Shaping a small binder for a bacterial arsenate reductase

The target is a bacterial arsenate reductase: MNVTIYHNPRCSNSRRALALLRERGIELEVIDYLEHPLDVAQLKALVQRMGVPLHELLRPKEAVYAELDLGNPARTEAALYAAVAAHPMLLNRPIVVTPKGALLCRPPERVLELL

The starting design is a helical minibinder of 94 residues: MEERELRRLLRLMRSIVEEAFRESGKRVPRRELEAYLRDFARWFRQVSELGSREDILFALLAFMSRLASDSRRRRDRRLGRLLRRVARRRLRRQ

Structure prediction before any mutation:
């Protein structure tokens, strides 16, 4: 089973989701998306797989969210992709991808839905 | 023709950053600026068609503001505000 986790080691939800996968003996690819940011093409593919608008995957707690007024409903998807490409911390985590689909695993137990 | 517009936008971004940093009294981090210009160019080409003027101007702001919020540099709210102010003034002239 091919499993990928977009992981932030400083995030407790991200660590918990990773632990749940490892406890089950699942071989997985761990991507530190802050060190290896997704470009726009990669983000588009991921968002398409997840089936939700990119805006739902943003972190409103980040200062840059307010600075760029990303809560504004007039922001187009093109603008949101530019914002995330420029500021990868805006992308919420963890995101887990399996053959069954891709989900934002908050709470982390949502990862079990992809198994 | 799209490449000519991209080159114009990159020059504008550089000019805005240089003005804002000069006003703040800080040195422009040239290596980081170059990387962020490259990332903007990638976004511009990946959007495939020129988006609305508003989208392009927003993207310029987003990539320029990265210099104020880079993870290696503590957040500089004053620099971020200054970048936005200079950008808005310069872009009204366009």
């Amino acid at each position: 089973m091919n499993v990928t986790i977009y992981h932030n080691p400083r995030c407790s939800n991200s660590r918990r989701a990773l632990a749940l996968l490892r406890e089950r003996g699942i071989e997985l690819e761990v991507i530190d998306y802050l060190e290896h940011p997704l470009d726009v093409a990669q983000l588009k593919a991921l968002v398409q797989r997840m089936g939700v608008p990119l805006h739902e995957l943003l972190r409103p707690k980040e200062a840059v969210y307010a600075e760029l007024d990303l809560g504004n409903p007039a922001r187009t998807e093109a603008a949101l992709y530019a914002a995330v490409a420029a500021h990868p911390m805006l992308l919420n985590r963890p995101i887990v991808v399996t053959p069954k689909g891709a989900l934002l695993c908050r709470p982390p137990e949502r990862v079990l839905e992809l198994l | 023709m799209e490449e000519r517009e991209l080159r114009r936008l990159l020059r504008l971004m550089r000019s805005i950053v240089e003005e804002a940093f000069r006003e703040s009294g800080k040195r422009v981090p040239r290596r980081e600026l170059e990387a962020y210009l490259r990332d903007f160019a990638r976004w511009f080409r990946q959007v495939s068609e020129l988006g609305s003027r508003e989208d392009i101007l927003f993207a310029l702001l987003a990539f320029m503001s990265r210099l104020a919020s880079d993870s290696r540099r503590r957040r500089d709210r004053r620099l971020g505000r200054l970048l936005r102010r200079v950008a808005r003034r310069r872009l009204r002239r366009q």

The site combines a largely nonpolar patch of the target, including V40, L68, L70, A79, A82 and A86, with polar residues such as D39, E67, T76 and H87. The binder meets it mainly with its second and third helices, while the fourth reaches E67. All structures and binding effects here come from computation rather than measurement. Each trial makes one mutation in the working design, the best so far, and is judged against it.

Would a variant with R to Y at position 42 outcompete the starting design? Plausibly not; the two are predicted to be evenly matched. In the binder's second helix, R42 lies against the target's D39 and forms a salt bridge with it. Tyrosine keeps the contact without the charge, which suggests the bridge adds little.

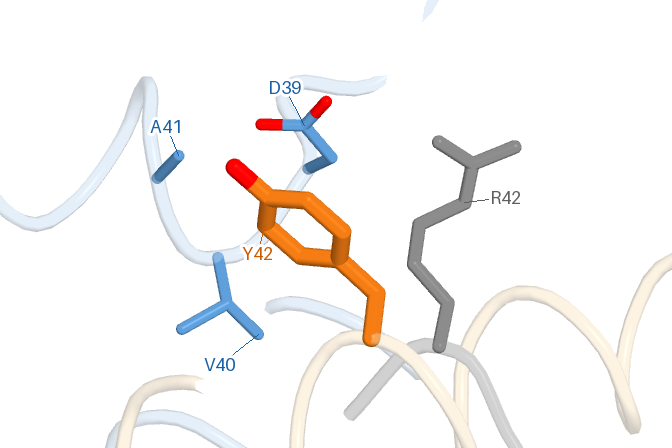
R to Y at position 42, with the old side chain gray, the new one orange and the target's D39, V40 and A41 blue. These views use one predicted model apiece and draw its polar contacts as dashes; some don't hold up in repeat predictions, and the text doesn't count them.

Does S to R at position 65 affect how the binder binds? It doesn't appear to in the prediction. S65, in the third helix, hydrogen bonds to the target's H87. Arginine instead rests against the target's E67 and pairs with its charge, apparently an even trade.

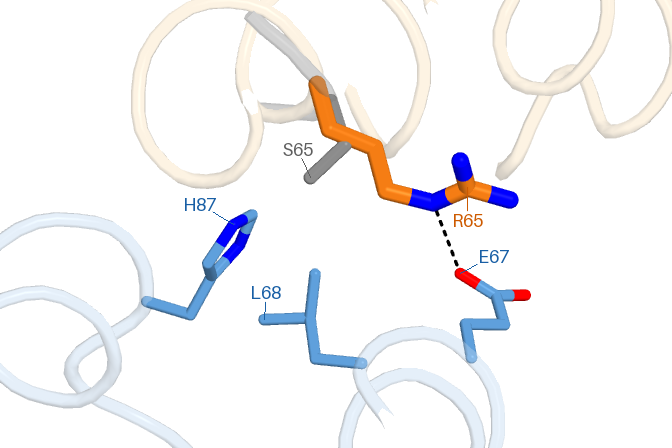
S to R at position 65, near the target's E67, L68 and H87.

Would S to V at position 65 be worth keeping? Yes, predicted binding improves, and V65 enters the working design. Valine gives up the hydrogen bond but fits against both E67 and H87 on the target, so a compact nonpolar group may suit this spot better than serine or arginine. Other changes could contribute: the binder's E49 gains a salt bridge to the target's K44, and the binder's R88 a hydrogen bond to the E67 backbone, although W43 and F63 of the binder each lose some contact.

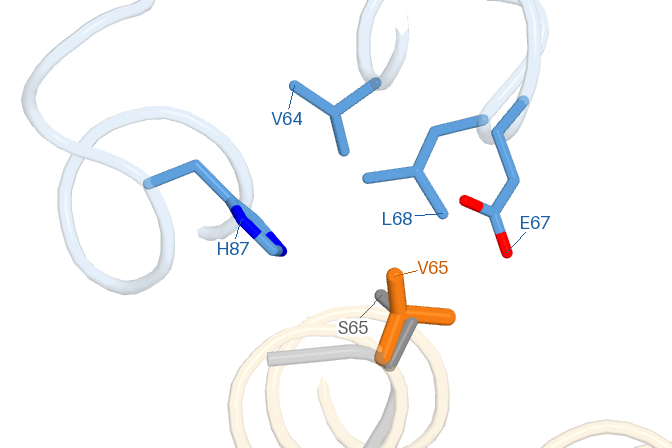
S to V at position 65, near the target's V64, E67, L68 and H87.

Does E to A at position 49 make this a weaker binder? No, predicted binding is essentially unchanged. Alanine in this binder loop loses the new salt bridge to the target's K44 and makes no lasting contact. That bridge is therefore unlikely to account for the gain from V65.

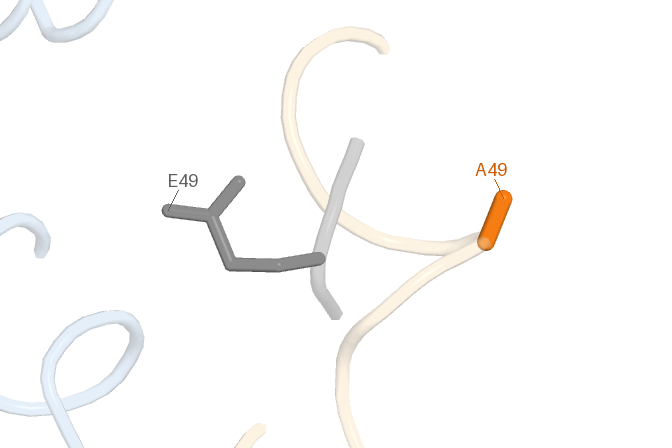
E to A at position 49, with the old binder laid onto the new pose and no target residue close enough to draw.

Would a variant with R to S at position 66 outcompete the working design? Probably not; they are modelled as about equal. R66, in the third helix, leans on the target's A86. Serine still touches A86 and hydrogen bonds to its backbone, so a long charged side chain seems unnecessary.

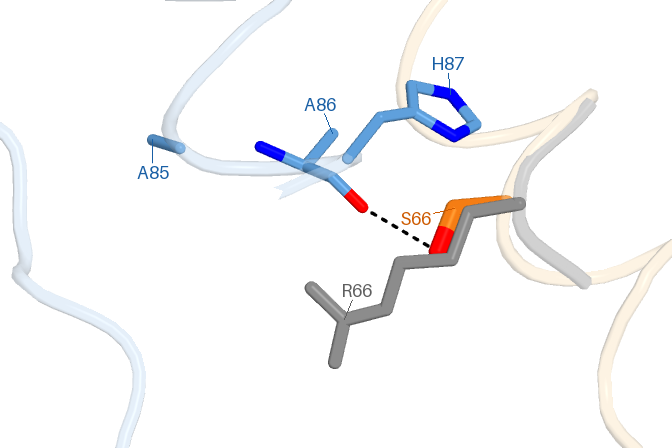
R to S at position 66, near the target's A85, A86 and H87.

Does D to Y at position 55 affect binding? It seems to: predicted binding weakens sharply. D55, in the third helix, sits against the target's T76 and hydrogen bonds to it. With tyrosine, no reliable bound arrangement emerges. The bulky ring may not fit where the short carboxylate does, but lost bonding and crowding cannot be told apart.

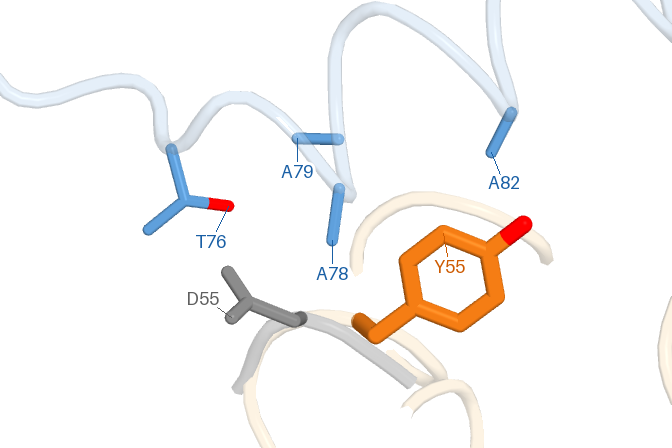
D to Y at position 55, near the target's T76, A78, A79 and A82.

Would A to L at position 62 be worth keeping? No, predicted binding declines steeply. At A62 the third helix comes close enough to the target's H87 for a backbone hydrogen bond. With leucine the binder has no convincing placement on the target, perhaps because the larger side chain prevents this close approach.

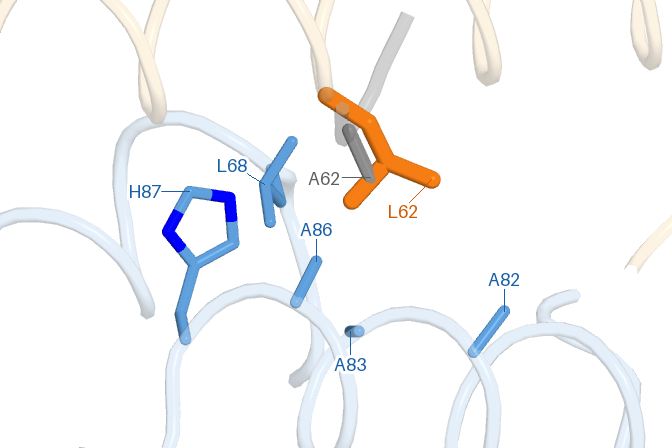
A to L at position 62, near the target's L68, A82, A83, A86 and H87.

Does R to V at position 84 weaken the binder? No, binding is expected to stay about the same. R84, in the fourth helix, lies along the target's E67 and forms a salt bridge with it, whereas valine only grazes E67. Surrounding water may make this charge pair worth little.

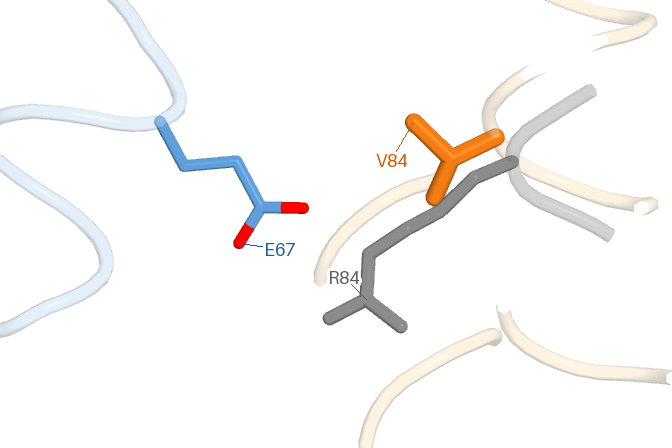
R to V at position 84, near the target's E67.

Would a variant with R to H at position 66 beat the working design? Plausibly not; the prediction puts them level. Histidine exchanges arginine's packing against the target's A86 for a hydrogen bond to that residue's backbone. With serine also tolerated, this position seems to accept polar side chains of quite different sizes.

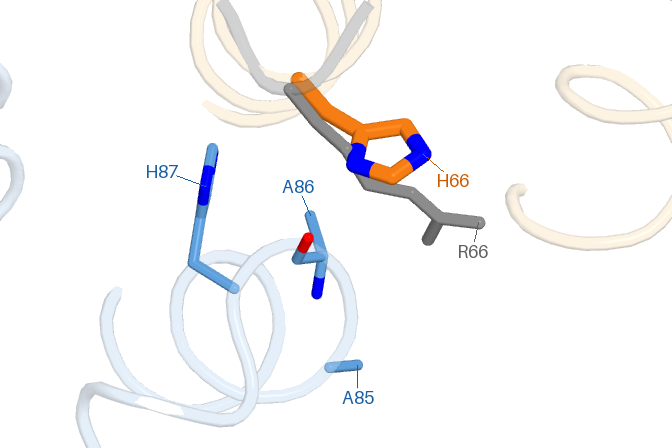
R to H at position 66, near the target's A85, A86 and H87.

Does V to N at position 47 affect binding? It seems to: predicted binding improves, and N47 joins V65 in the working design. V47, in the second helix, rests on the target's V40. Asparagine keeps that contact and adds a hydrogen bond to the V40 backbone, which a valine side chain cannot make, and this plausibly explains the gain. The binder's W43 also shifts from the target's A82 to A85 and A86, and the binder's R88 gains a salt bridge to the target's E67.

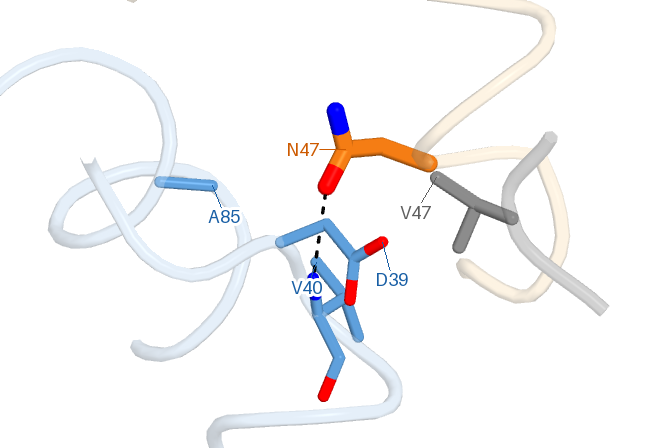
V to N at position 47, with the old binder laid onto the new pose, near the target's D39, V40 and A85.

Would A to V at position 62 be worth adopting? No, predicted binding falls a long way. Valine touches the target's L68, but the backbone hydrogen bond to H87 disappears, and the binder's W43 slips from the target's A85 and A86 back to A82. Together with the leucine result, this suggests there is room here only for a very small side chain.

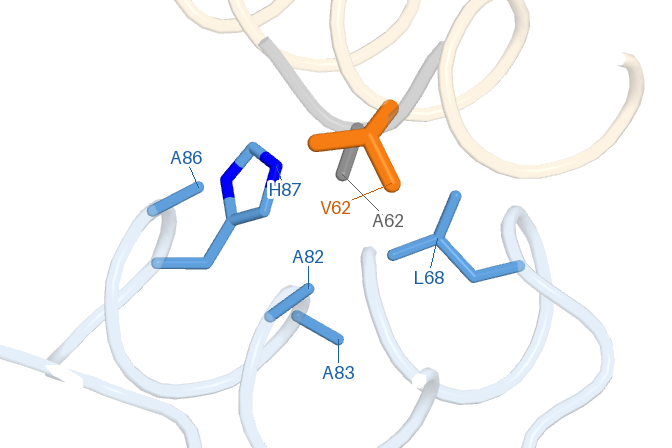
A to V at position 62, near the target's L68, A82, A83, A86 and H87.

Does R to A at position 74 make this a weaker binder? No, modelled binding hardly moves. Neither side chain at this third-helix position stays in touch with the target, so the interface has little to lose.

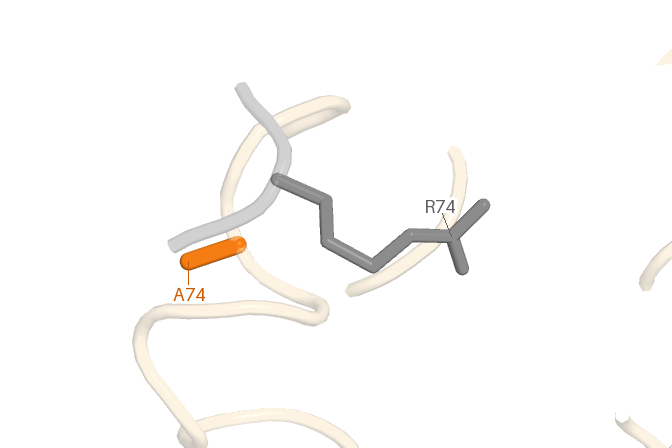
R to A at position 74, with the old binder laid onto the new pose and no target residue close enough to draw.

Would R to V at position 84 outcompete the working design now that it carries N47? Plausibly not; they are predicted to be evenly matched. Once again the binder gives up packing and a salt bridge with the target's E67 for a glancing touch, so R84 looks dispensable in both backgrounds.

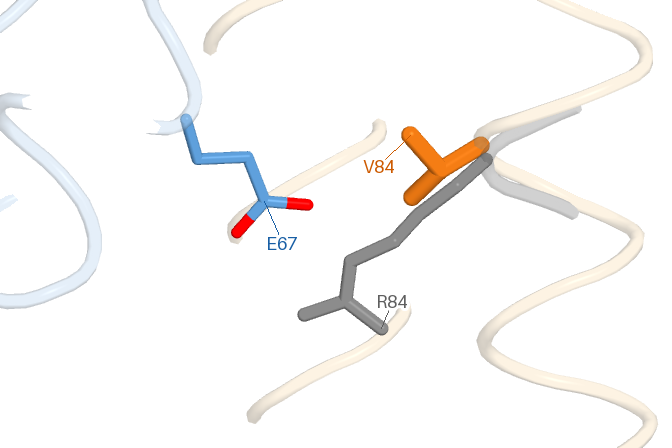
R to V at position 84 in the design carrying N47, near the target's E67.

Does S to A at position 24 affect binding? The prediction suggests not. This position lies in the binder's first helix and has no persistent target contact with either residue. Alanine generally favors helices, but no benefit to binding shows here.

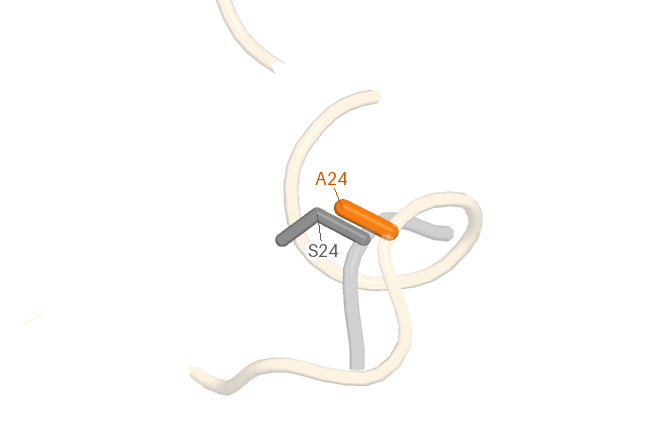
S to A at position 24, with no target residue close enough to draw.

Would L to F at position 61 be worth keeping? Not especially; predicted binding barely changes. Both side chains reach from the third helix to the target's L68, and the binder's A62 now touches L68 too. Either hydrophobic shape seems adequate, with no reward for the larger one.

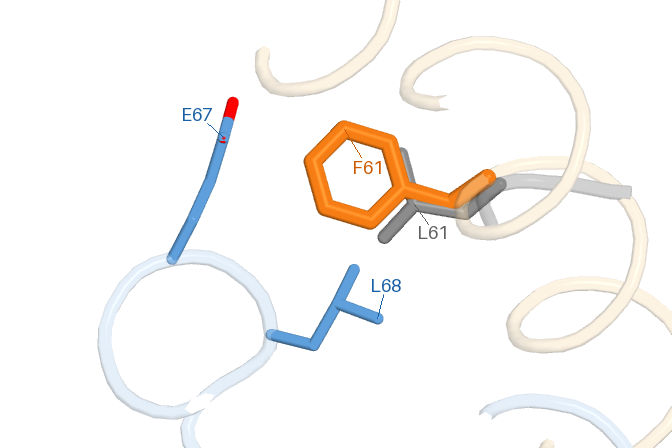
L to F at position 61, near the target's E67 and L68.

Does F to L at position 58 weaken the binder? Yes, it is predicted to be much weaker. From the third helix, F58 spreads across the target's L68, L70, R75 and A79. Leucine loses L70 while keeping the rest, and the binder's D55 loses touch with the target's A78. The broad aromatic ring probably fills this hydrophobic patch in a way leucine cannot.

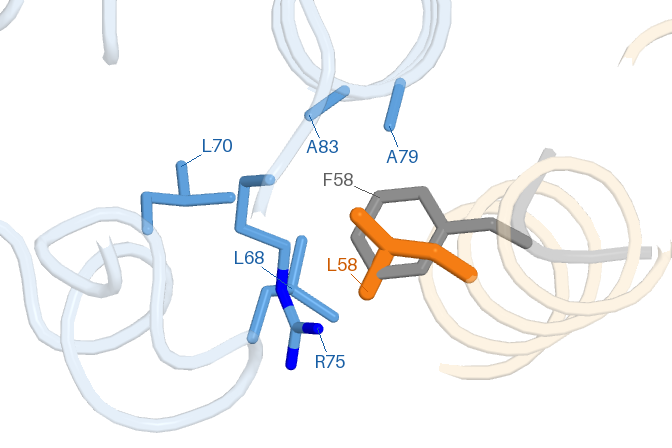
F to L at position 58, near the target's L68, L70, R75, A79 and A83.

Would a variant with F to M at position 63 outcompete the working design? No, it is predicted to lose. Both residues only brush the target's A86, so direct contacts do not explain the decline. The binder's W43 moves from the target's A85 toward A82, and the binder's R88 loses its salt bridge to the target's E67, hinting that the ring in the third helix helps position other residues.

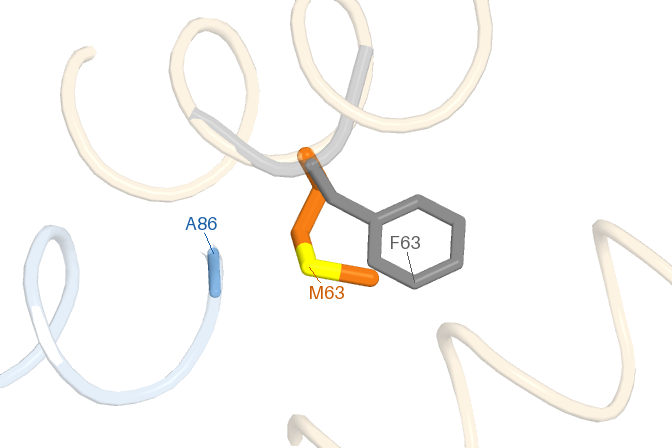
F to M at position 63, near the target's A86.

Does L to M at position 50 affect binding? It doesn't appear to, as modelled. L50, in a binder loop, touches the target's A82, while methionine makes no consistent contact. That contact seems to be a minor one.

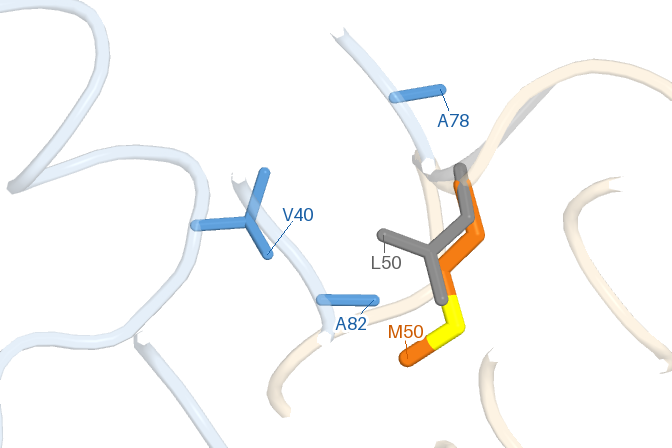
L to M at position 50, near the target's V40, A78 and A82.

The best design overall carries S to V at position 65 and V to N at position 47. It is predicted to bind far better than the start, with a confidently modelled interface.

Its sequence is: MEERELRRLLRLMRSIVEEAFRESGKRVPRRELEAYLRDFARWFRQNSELGSREDILFALLAFMVRLASDSRRRRDRRLGRLLRRVARRRLRRQ

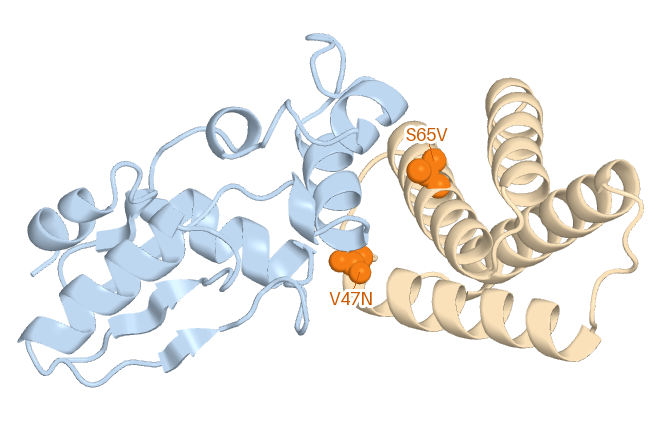
The final complex, with the target pale blue, the binder pale orange and the side chains that differ from the start as orange spheres.

For this target, the predictions favor a close-fitting third helix. It needs an aromatic ring at binder position 58 over the target's L68, L70, R75 and A79, a tiny residue at 62 beside H87, and a compact nonpolar one at 65 against E67 and H87. They also favor the short, polar D55 on the binder bonding to the target's T76, and phenylalanine over methionine at binder position 63. In the second helix, asparagine at 47 is favored, plausibly for its bond to the target's V40 backbone, while the binder's W43, never itself varied, covers the target's A85 and A86.

The changes to avoid, by these predictions, are added bulk at binder position 62, tyrosine at 55, and loss of the rings at 58 and 63. Binder positions 24, 50, 61, 66 and 74 tolerate the substitutions tried. Salt bridges from binder positions 42, 49, 65 and 84 bring little predicted benefit, so snug shape and well-placed hydrogen bonds look more valuable here than extra charge pairs.